Sequence changes in a minibinder designed against Mini-ribonuclease 3

The surface considered here, on Mini-ribonuclease 3 from Clostridia, is formed by several helical segments and an adjoining loop. The helices present a mixture of aliphatic, aromatic, polar and charged side chains, while the loop is largely polar and rich in lysine.

Target sequence: MAAGLNDYLNDRFGIEGKDIRTYSPLTLAYIGDAIFDVIIRSILVNKGNTAVNNLHKRASQVVKAQTQAAFVKVLMDDLTEEEADYYRRGRNSKPHTKAKNATTMDYLEATGFEAVIGFLYLTDNMDRACELVAKGIERLELDILK

Starting sequence of the 70-residue helical binder: DEDDDEKILEKYFNKALESIDEKDDDDDDDDDKVEYYINKLSNLVEEFADGLSEEILEKYIILAYLLKRR

Predicted starting complex, target first:
Amino acid sequence: MAAGLNDYLNDRFGIEGKDIRTYSPLTLAYIGDAIFDVIIRSILVNKGNTAVNNLHKRASQVVKAQTQAAFVKVLMDDLTEEEADYYRRGRNSKPHTKAKNATTMDYLEATGFEAVIGFLYLTDNMDRACELVAKGIERLELDILK
Amino acid sequence: DEDDDEKILEKYFNKALESIDEKDDDDDDDDDKVEYYINKLSNLVEEFADGLSEEILEKYIILAYLLKRR
Repeated sequence: MAAGLNDYLNDRFGIEGKDIRTYSPLTLAYIGDAIFDVIIRSILVNKGNTAVNNLHKRASQVVKAQTQAAFVKVLMDDLTEEEADYYRRGRNSKPHTKAKNATTMDYLEATGFEAVIGFLYLTDNMDRACELVAKGIERLELDILK
Repeated sequence: DEDDDEKILEKYFNKALESIDEKDDDDDDDDDKVEYYINKLSNLVEEFADGLSEEILEKYIILAYLLKRR
């Protein structure tokens, strides 16, 4: 099986990876944000002849917090126990907030989603990360593959 | 005082979230308000950096980043 990007980077730059359990949930969300963005932008760039401004608009609609929260809602039952644990750790990594509005909940859910993606990337499980993203795209009927 | 500084960071994080929730798509002044609170939070993190523990500093750097991304 071919090595993934995380494995390549560690080998290329002489980095020993750390035990995945030692990463803070916010660190996982931080890298997961970038990885999810790369997945979405790669799909959009490779599918179309669309002008760059339109690509940016389409990518932004998919990676925004509201859409990531929707991904969680349609994927919840598909998460393994371990994935769900990283989701909860990410969702719960917040300061004390008194607001319970939809915007606040979307940001919390998005942090949980990105923590799962970050966990899968750093453990060289990109096939699984892309499987989850593909299921979410299909279930939300997002128009990025068509 | 680290406790006082963290409470200020929490205040501006919550204000940023409130401004995003109150945003009217047709009102440019709402976009300026969102940008103000996010920038203010980021500036306060820099201002307080010497007095904050590494854990709290990292937390608010990442939270501010994620607010801007979303």

All structures, and all judgements of whether a change strengthens, weakens or maintains binding, are computed rather than measured. Each trial changes binder residues in the parent sequence, meaning the best design up to that point, and is compared with it.

Trial 1 changes aspartate 21 to asparagine in helix 1 and tyrosine 65 to methionine in helix 3. The starting design cannot be placed reliably on the target, so neither original residue has assignable contacts. Predicted affinity falls. The variant's placement is also uncertain, which leaves the decline without a structural explanation.

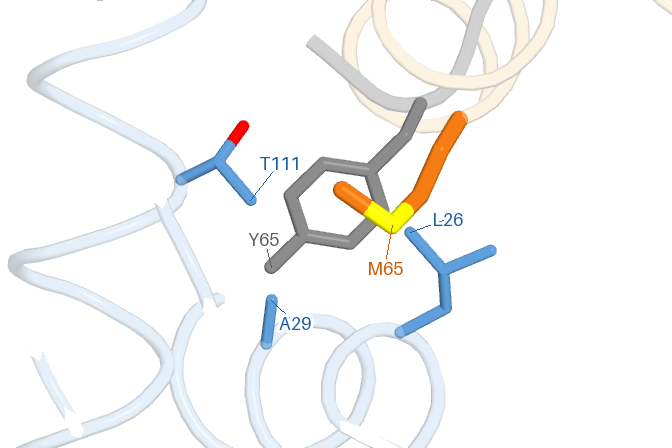
Tyrosine 65 to methionine near target Leu26, Ala29 and Thr111, with the parent overlaid on the variant's pose (old side chain gray, new orange, target residues blue). Only one of the repeated predictions is pictured each time, with dashes for its possible hydrogen bonds; some don't hold up in repeat predictions, and the text doesn't count them.

Trial 2 changes glutamate 10 to arginine in helix 1 and leucine 66 to aspartate in helix 3, again with no known contacts to begin from. Predicted binding is reduced. One change reverses a charge and the other replaces a hydrophobic side chain with an acid, but no dependable complex emerges to show which matters.

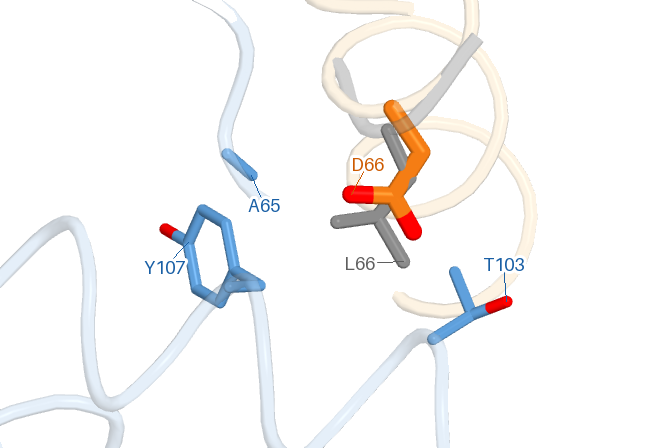
Leucine 66 to aspartate near target Ala65, Thr103 and Tyr107, with the parent overlaid on the variant's pose.

Trial 3 changes leucine 63 to lysine and tyrosine 65 to histidine, both in helix 3 and without established partners. The predicted effect is negative. The binding mode remains undefined, and the starting design is still the parent sequence.

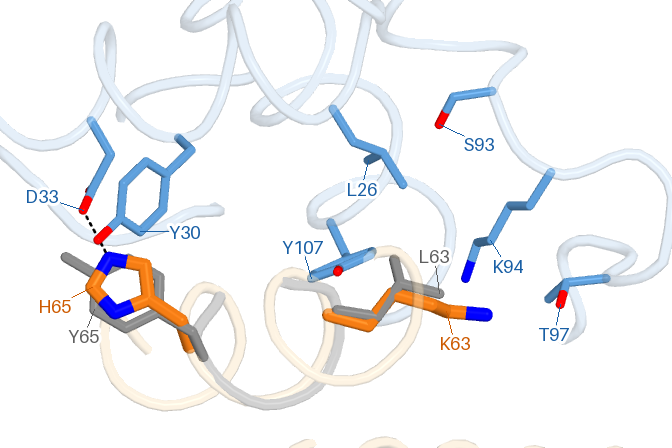
Leucine 63 to lysine and tyrosine 65 to histidine, with target residues including Leu26, Tyr30, Asp33 and Tyr107.

Trial 4 changes aspartate 3 to glutamate in helix 1 and leucine 63 to histidine, neither original residue having defined contacts. Predicted affinity rises sharply, and both changes are carried forward. The binder now adopts a well-defined position. Its His63 lies against target Leu26, Lys94, Pro95 and Tyr107, hydrogen bonds to the backbone of target Ser93, and bonds to Tyr107 through both side chain and backbone. Binder Glu3 makes no persistent contact, so His63 is the likelier cause, although it is not tested alone. A flat ring with polar nitrogens plausibly suits a site that offers both nonpolar surface and hydrogen-bonding partners.

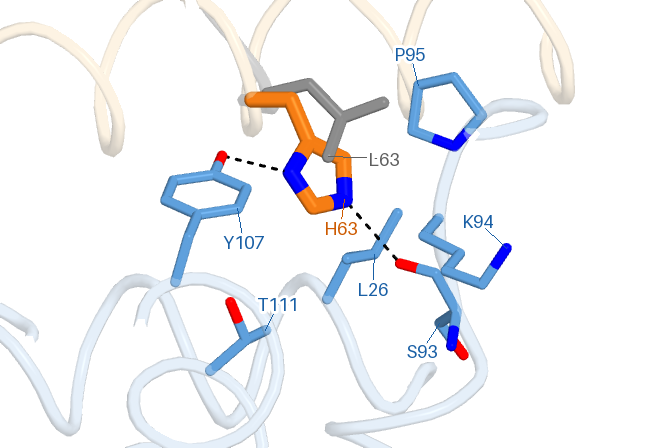
Leucine 63 to histidine among target Leu26, Ser93, Lys94, Pro95, Tyr107 and Thr111.

Trial 5 changes aspartate 32 to arginine in helix 2 and lysine 59 to methionine in helix 3. Asp32 does not engage the target, whereas Lys59 touches target Leu26, Lys94 and Pro95. The modelled interface improves, and the variant becomes the parent sequence. Met59 keeps the same neighbours, and Arg32 gains none. Methionine may fit the leucine and proline better while removing a positive charge beside target Lys94, though a contribution from the charge reversal at binder position 32 cannot be excluded.

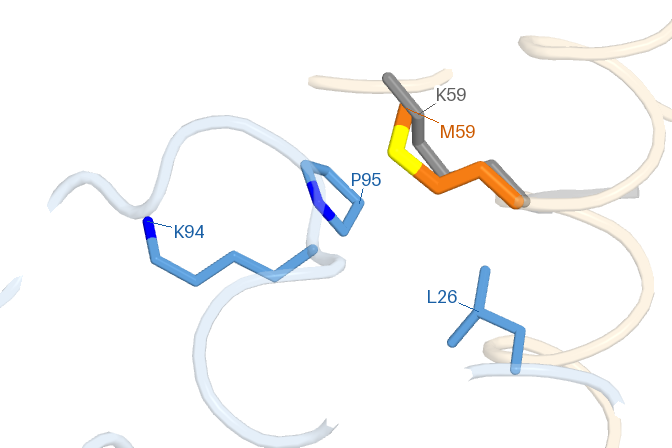
Lysine 59 to methionine beside target Leu26, Lys94 and Pro95.

Trial 6 changes aspartate 25 to lysine in a loop and valine 45 to threonine in helix 2. Neither residue is in lasting contact with the target. Predicted binding is greatly reduced. The new side chains also stay off the target, yet binder Asn14 loses its hydrogen bond and packing with target Lys98, and binder Met59 separates from target Lys94. An indirect effect on the binder's fold or position is possible, but contacts at the changed sites do not explain the result.

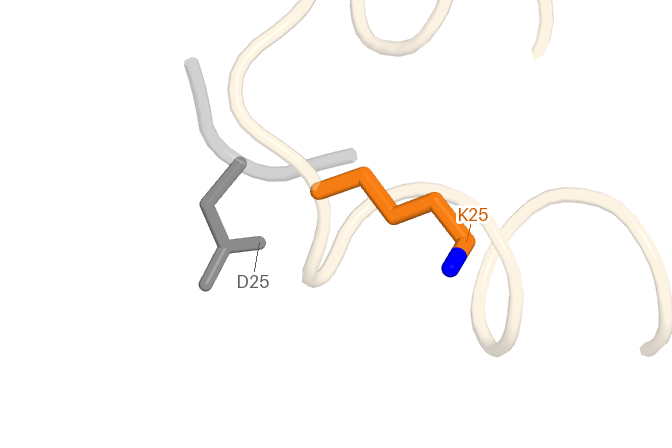
Aspartate 25 to lysine, with no target residue close enough to be drawn.

Trial 7 changes leucine 17 to asparagine in helix 1 and methionine 59 to tyrosine. Leu17 rests against target Thr104 and Tyr107, and Met59 against target Leu26, Lys94 and Pro95. Predicted affinity falls steeply, and the complex can no longer be modelled reliably. Asparagine may be too polar to replace leucine against the target's tyrosine, or a rigid ring may not fit where flexible methionine does. The trial cannot separate these possibilities.

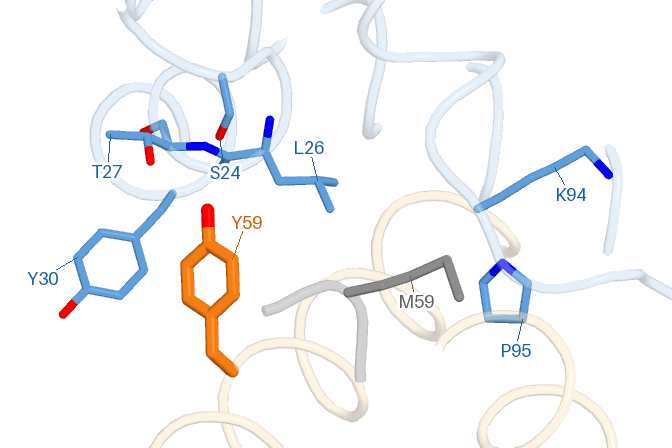
Methionine 59 to tyrosine, overlaid on the parent's pose, with target residues including Leu26, Tyr30, Lys94 and Pro95.

Trial 8 changes aspartate 4 to glutamate in helix 1 and aspartate 26 to glycine in a loop, both lacking regular partners on the target. Predicted binding is essentially unchanged, and the parent sequence is retained. Neither replacement gains a contact, consistent with these positions lying outside the interface.

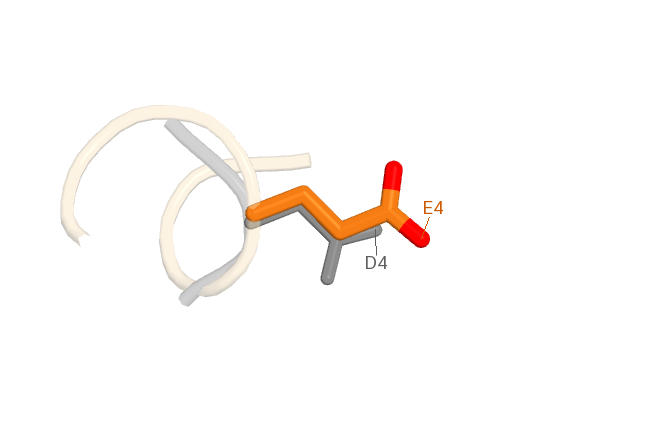
Aspartate 4 to glutamate, with no target residue near enough to appear.

Trial 9 changes lysine 15 to leucine in helix 1 and aspartate 28 to glutamate in helix 2. Neither original residue consistently reaches the target. The predicted effect is roughly neutral, and the changes are not kept. Leu15 and Glu28 likewise form no stable contacts, suggesting that added hydrophobicity offers little where it meets no target surface.

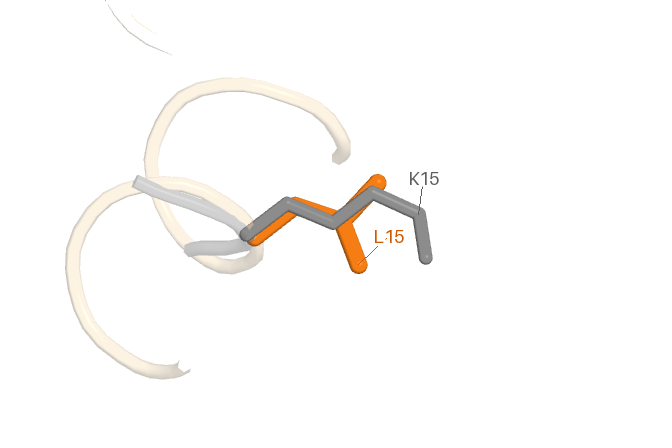
Lysine 15 to leucine, with no target residue within drawing range.

Trial 10 changes phenylalanine 13 to asparagine in helix 1 and tyrosine 60 to phenylalanine in helix 3. Both original residues touch target Pro95, and Phe13 also meets target Tyr107. The pair is expected to reduce affinity severely, and the binder's position becomes uncertain. Losing the Phe13 ring is the larger chemical change and the more probable cause, since aromatic rings pair well with proline and tyrosine. The missing hydroxyl at binder position 60 could also matter.

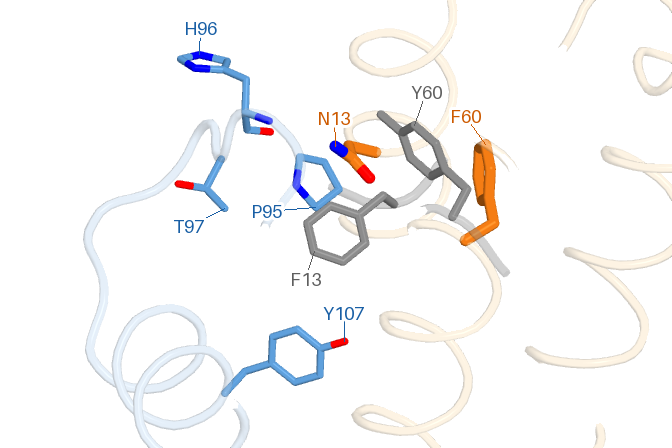
Phenylalanine 13 to asparagine and tyrosine 60 to phenylalanine, overlaid on the parent's pose near target Pro95, His96, Thr97 and Tyr107.

Trial 11 changes aspartate 50 to lysine in helix 2 and histidine 63 to glutamine. Asp50 is outside the interface, while His63 touches target Leu26, Ser93, Lys94, Pro95 and Tyr107. The modelled interface deteriorates markedly. Gln63 preserves the hydrogen bonds to target Ser93 and Tyr107 and still lies against Pro95 and Tyr107, but it no longer reaches Leu26 or Lys94. This suggests that the ring's shape matters in addition to its hydrogen bonds, although binder Lys50 may share responsibility.

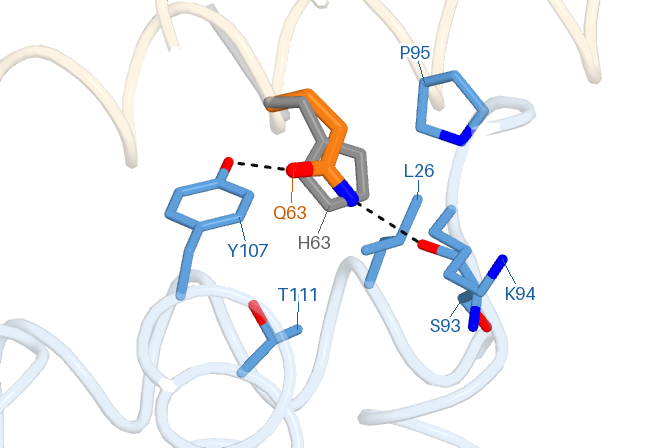
Histidine 63 to glutamine among target Leu26, Ser93, Lys94, Pro95, Tyr107 and Thr111.

Trial 12 changes isoleucine 20 to phenylalanine in helix 1 and methionine 59 to lysine. Ile20 contacts target Thr103, and Met59 covers target Leu26, Lys94 and Pro95. Predicted affinity falls by a large margin. Phe20 still meets Thr103, but Lys59 loses contact with Lys94, possibly through charge repulsion. Binder Asn14, Leu17 and Asp21 also lose packing with target Lys98, Thr104 and Thr103, respectively, as might happen if the bulkier phenylalanine displaces helix 1.

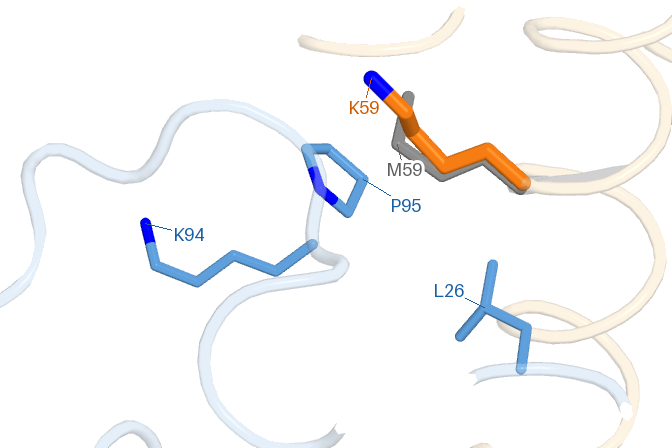
Methionine 59 to lysine beside target Leu26, Lys94 and Pro95.

Trial 13 changes glutamate 10 to leucine and leucine 66 to tyrosine. Glu10 lies against target His96, and Leu66 against target Asp33 and Tyr107. The predicted effect is strongly negative. Leu10 keeps the His96 contact. On the target, the new tyrosine loses Asp33, touches Ala29, Tyr30 and Tyr107, and hydrogen bonds to the backbone of Leu26 and Tyr30. Meanwhile binder Asn14 gains a hydrogen bond to target Thr97 but gives up those to the backbone of His96 and Lys98, along with its packing against Lys98. New bonds at one site may therefore come at the cost of the fit along the loop.

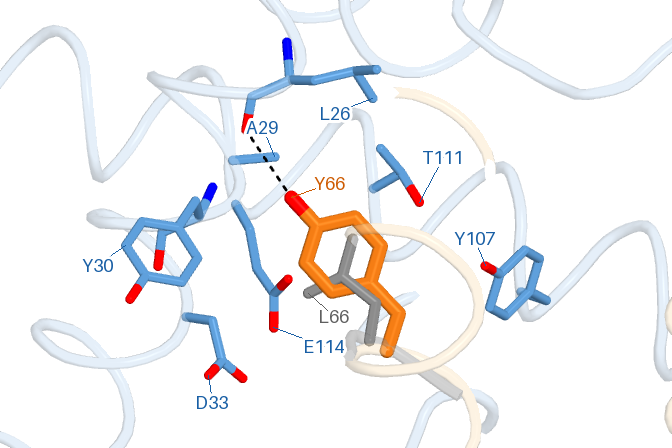
Leucine 66 to tyrosine, with target residues including Leu26, Ala29, Tyr30, Asp33 and Tyr107.

Trial 14 changes asparagine 14 to glutamate in helix 1 and histidine 63 to isoleucine. Asn14 hydrogen bonds to the backbone of target His96 and Lys98 and touches Thr97, while His63 links target Ser93 and Tyr107. Predicted binding is much reduced, with no trustworthy arrangement of the complex. Isoleucine cannot form side-chain hydrogen bonds, and glutamate lacks the donor group of asparagine, so either change could weaken the hold on the loop.

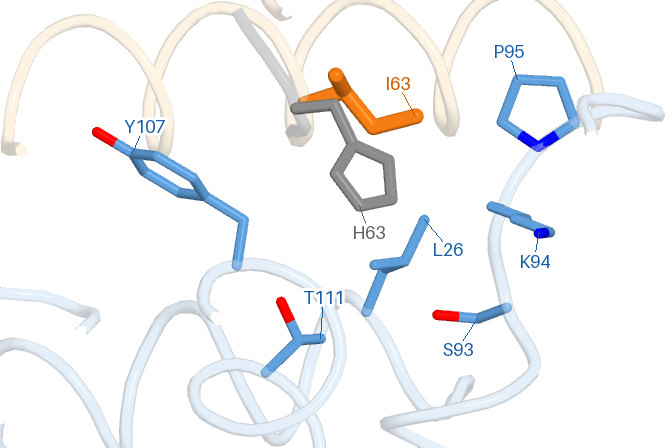
Histidine 63 to isoleucine, shown with target Leu26, Ser93, Lys94, Pro95, Tyr107 and Thr111.

Trial 15 changes leucine 17 to glutamine and, in helix 3, leucine 67 to alanine. Both leucines contact target Tyr107, and Leu17 also touches target Thr104. A large fall in predicted affinity follows, and the binder loses its defined placement. As in trial 7, a polar amide replaces Leu17 alongside a second change. The likely cost is lost hydrophobic cover around Tyr107, though neither leucine's share is isolated.

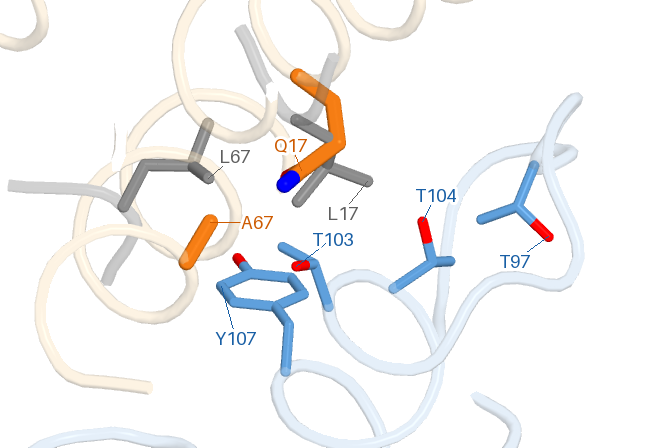
Leucine 17 to glutamine and leucine 67 to alanine, overlaid on the parent's pose near target Thr97, Thr103, Thr104 and Tyr107.

Trial 16 changes isoleucine 20 to leucine and methionine 59 to lysine. Ile20 adjoins target Thr103, and Met59 adjoins target Leu26, Lys94 and Pro95. The combination is expected to reduce affinity. Leu20 only grazes Thr103, and Lys59 keeps Lys94 and Pro95 but loses Leu26. Binder Glu58 picks up contact with Leu26, while binder Arg70 loses packing with target Thr111. Lys59 gives up a different neighbour here than in trial 12, so a generally poorer fit is a safer inference than repulsion alone. Both trials point toward methionine, but both also alter position 20.

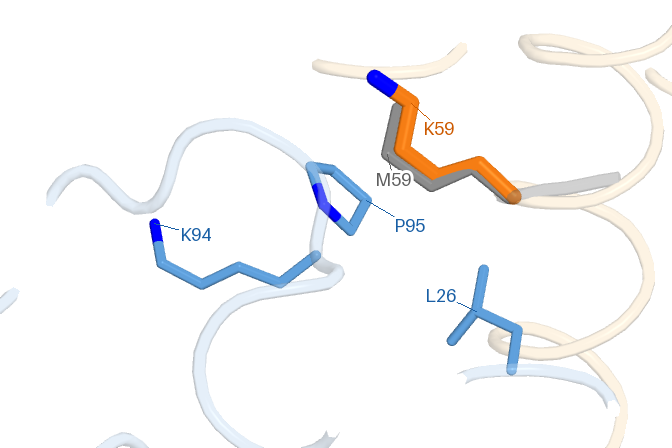
Methionine 59 to lysine, shown with target Leu26, Lys94 and Pro95.

The best design overall comes from trial 5, and its predicted binding is greatly improved over the start. It carries aspartate 3 to glutamate, aspartate 32 to arginine, lysine 59 to methionine and leucine 63 to histidine. Helices 1 and 3 form most of its confidently modelled interface.

Final sequence: DEEDDEKILEKYFNKALESIDEKDDDDDDDDRKVEYYINKLSNLVEEFADGLSEEILEMYIIHAYLLKRR

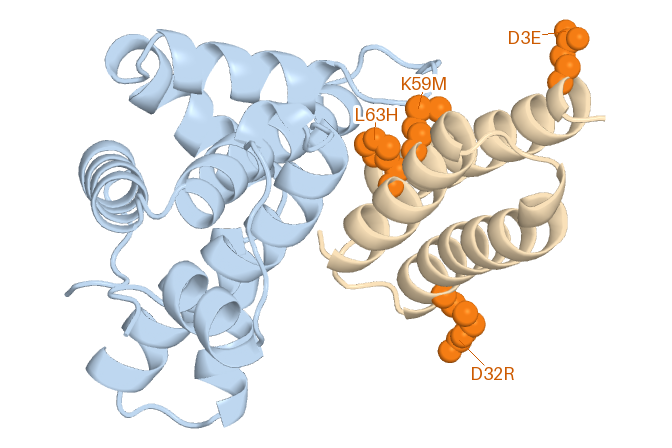
The whole final complex, with the target pale blue, the binder pale orange and side chains that differ from the start as orange spheres.

The predictions favor a binder that covers target Leu26, Pro95 and Tyr107 while hydrogen bonding to the backbone of the adjoining loop. Because every trial pairs two changes, preferences at single positions are inferences. The clearest is for histidine at binder position 63, which combines ring packing with hydrogen bonds; designs with leucine, lysine, glutamine or isoleucine there all fare worse in the models. Around it, the predictions favor flexible, uncharged Met59, aromatic Phe13, aliphatic Leu17, Ile20, Leu66 and Leu67, and the small amide of Asn14 against the loop.

Other modelled contacts are not probed once the complex is defined. Binder Asp21 hydrogen bonds to target Asn101 and Thr103, binder Glu58 to target Ser24 and Thr27, and binder Tyr65 to target Asp33. Binder Arg69 forms salt bridges with target Asp33 and Asp37, despite the nearby target Arg41, and binder Arg70 pairs with target Glu114.

The predictions argue against polar or shortened replacements for the hydrophobic residues around target Tyr107, lysine or tyrosine at binder position 59, and bulky rings at binder positions 20 and 66. They also favor caution outside the interface, where some changes are neutral but others accompany a loss of contacts with the target loop.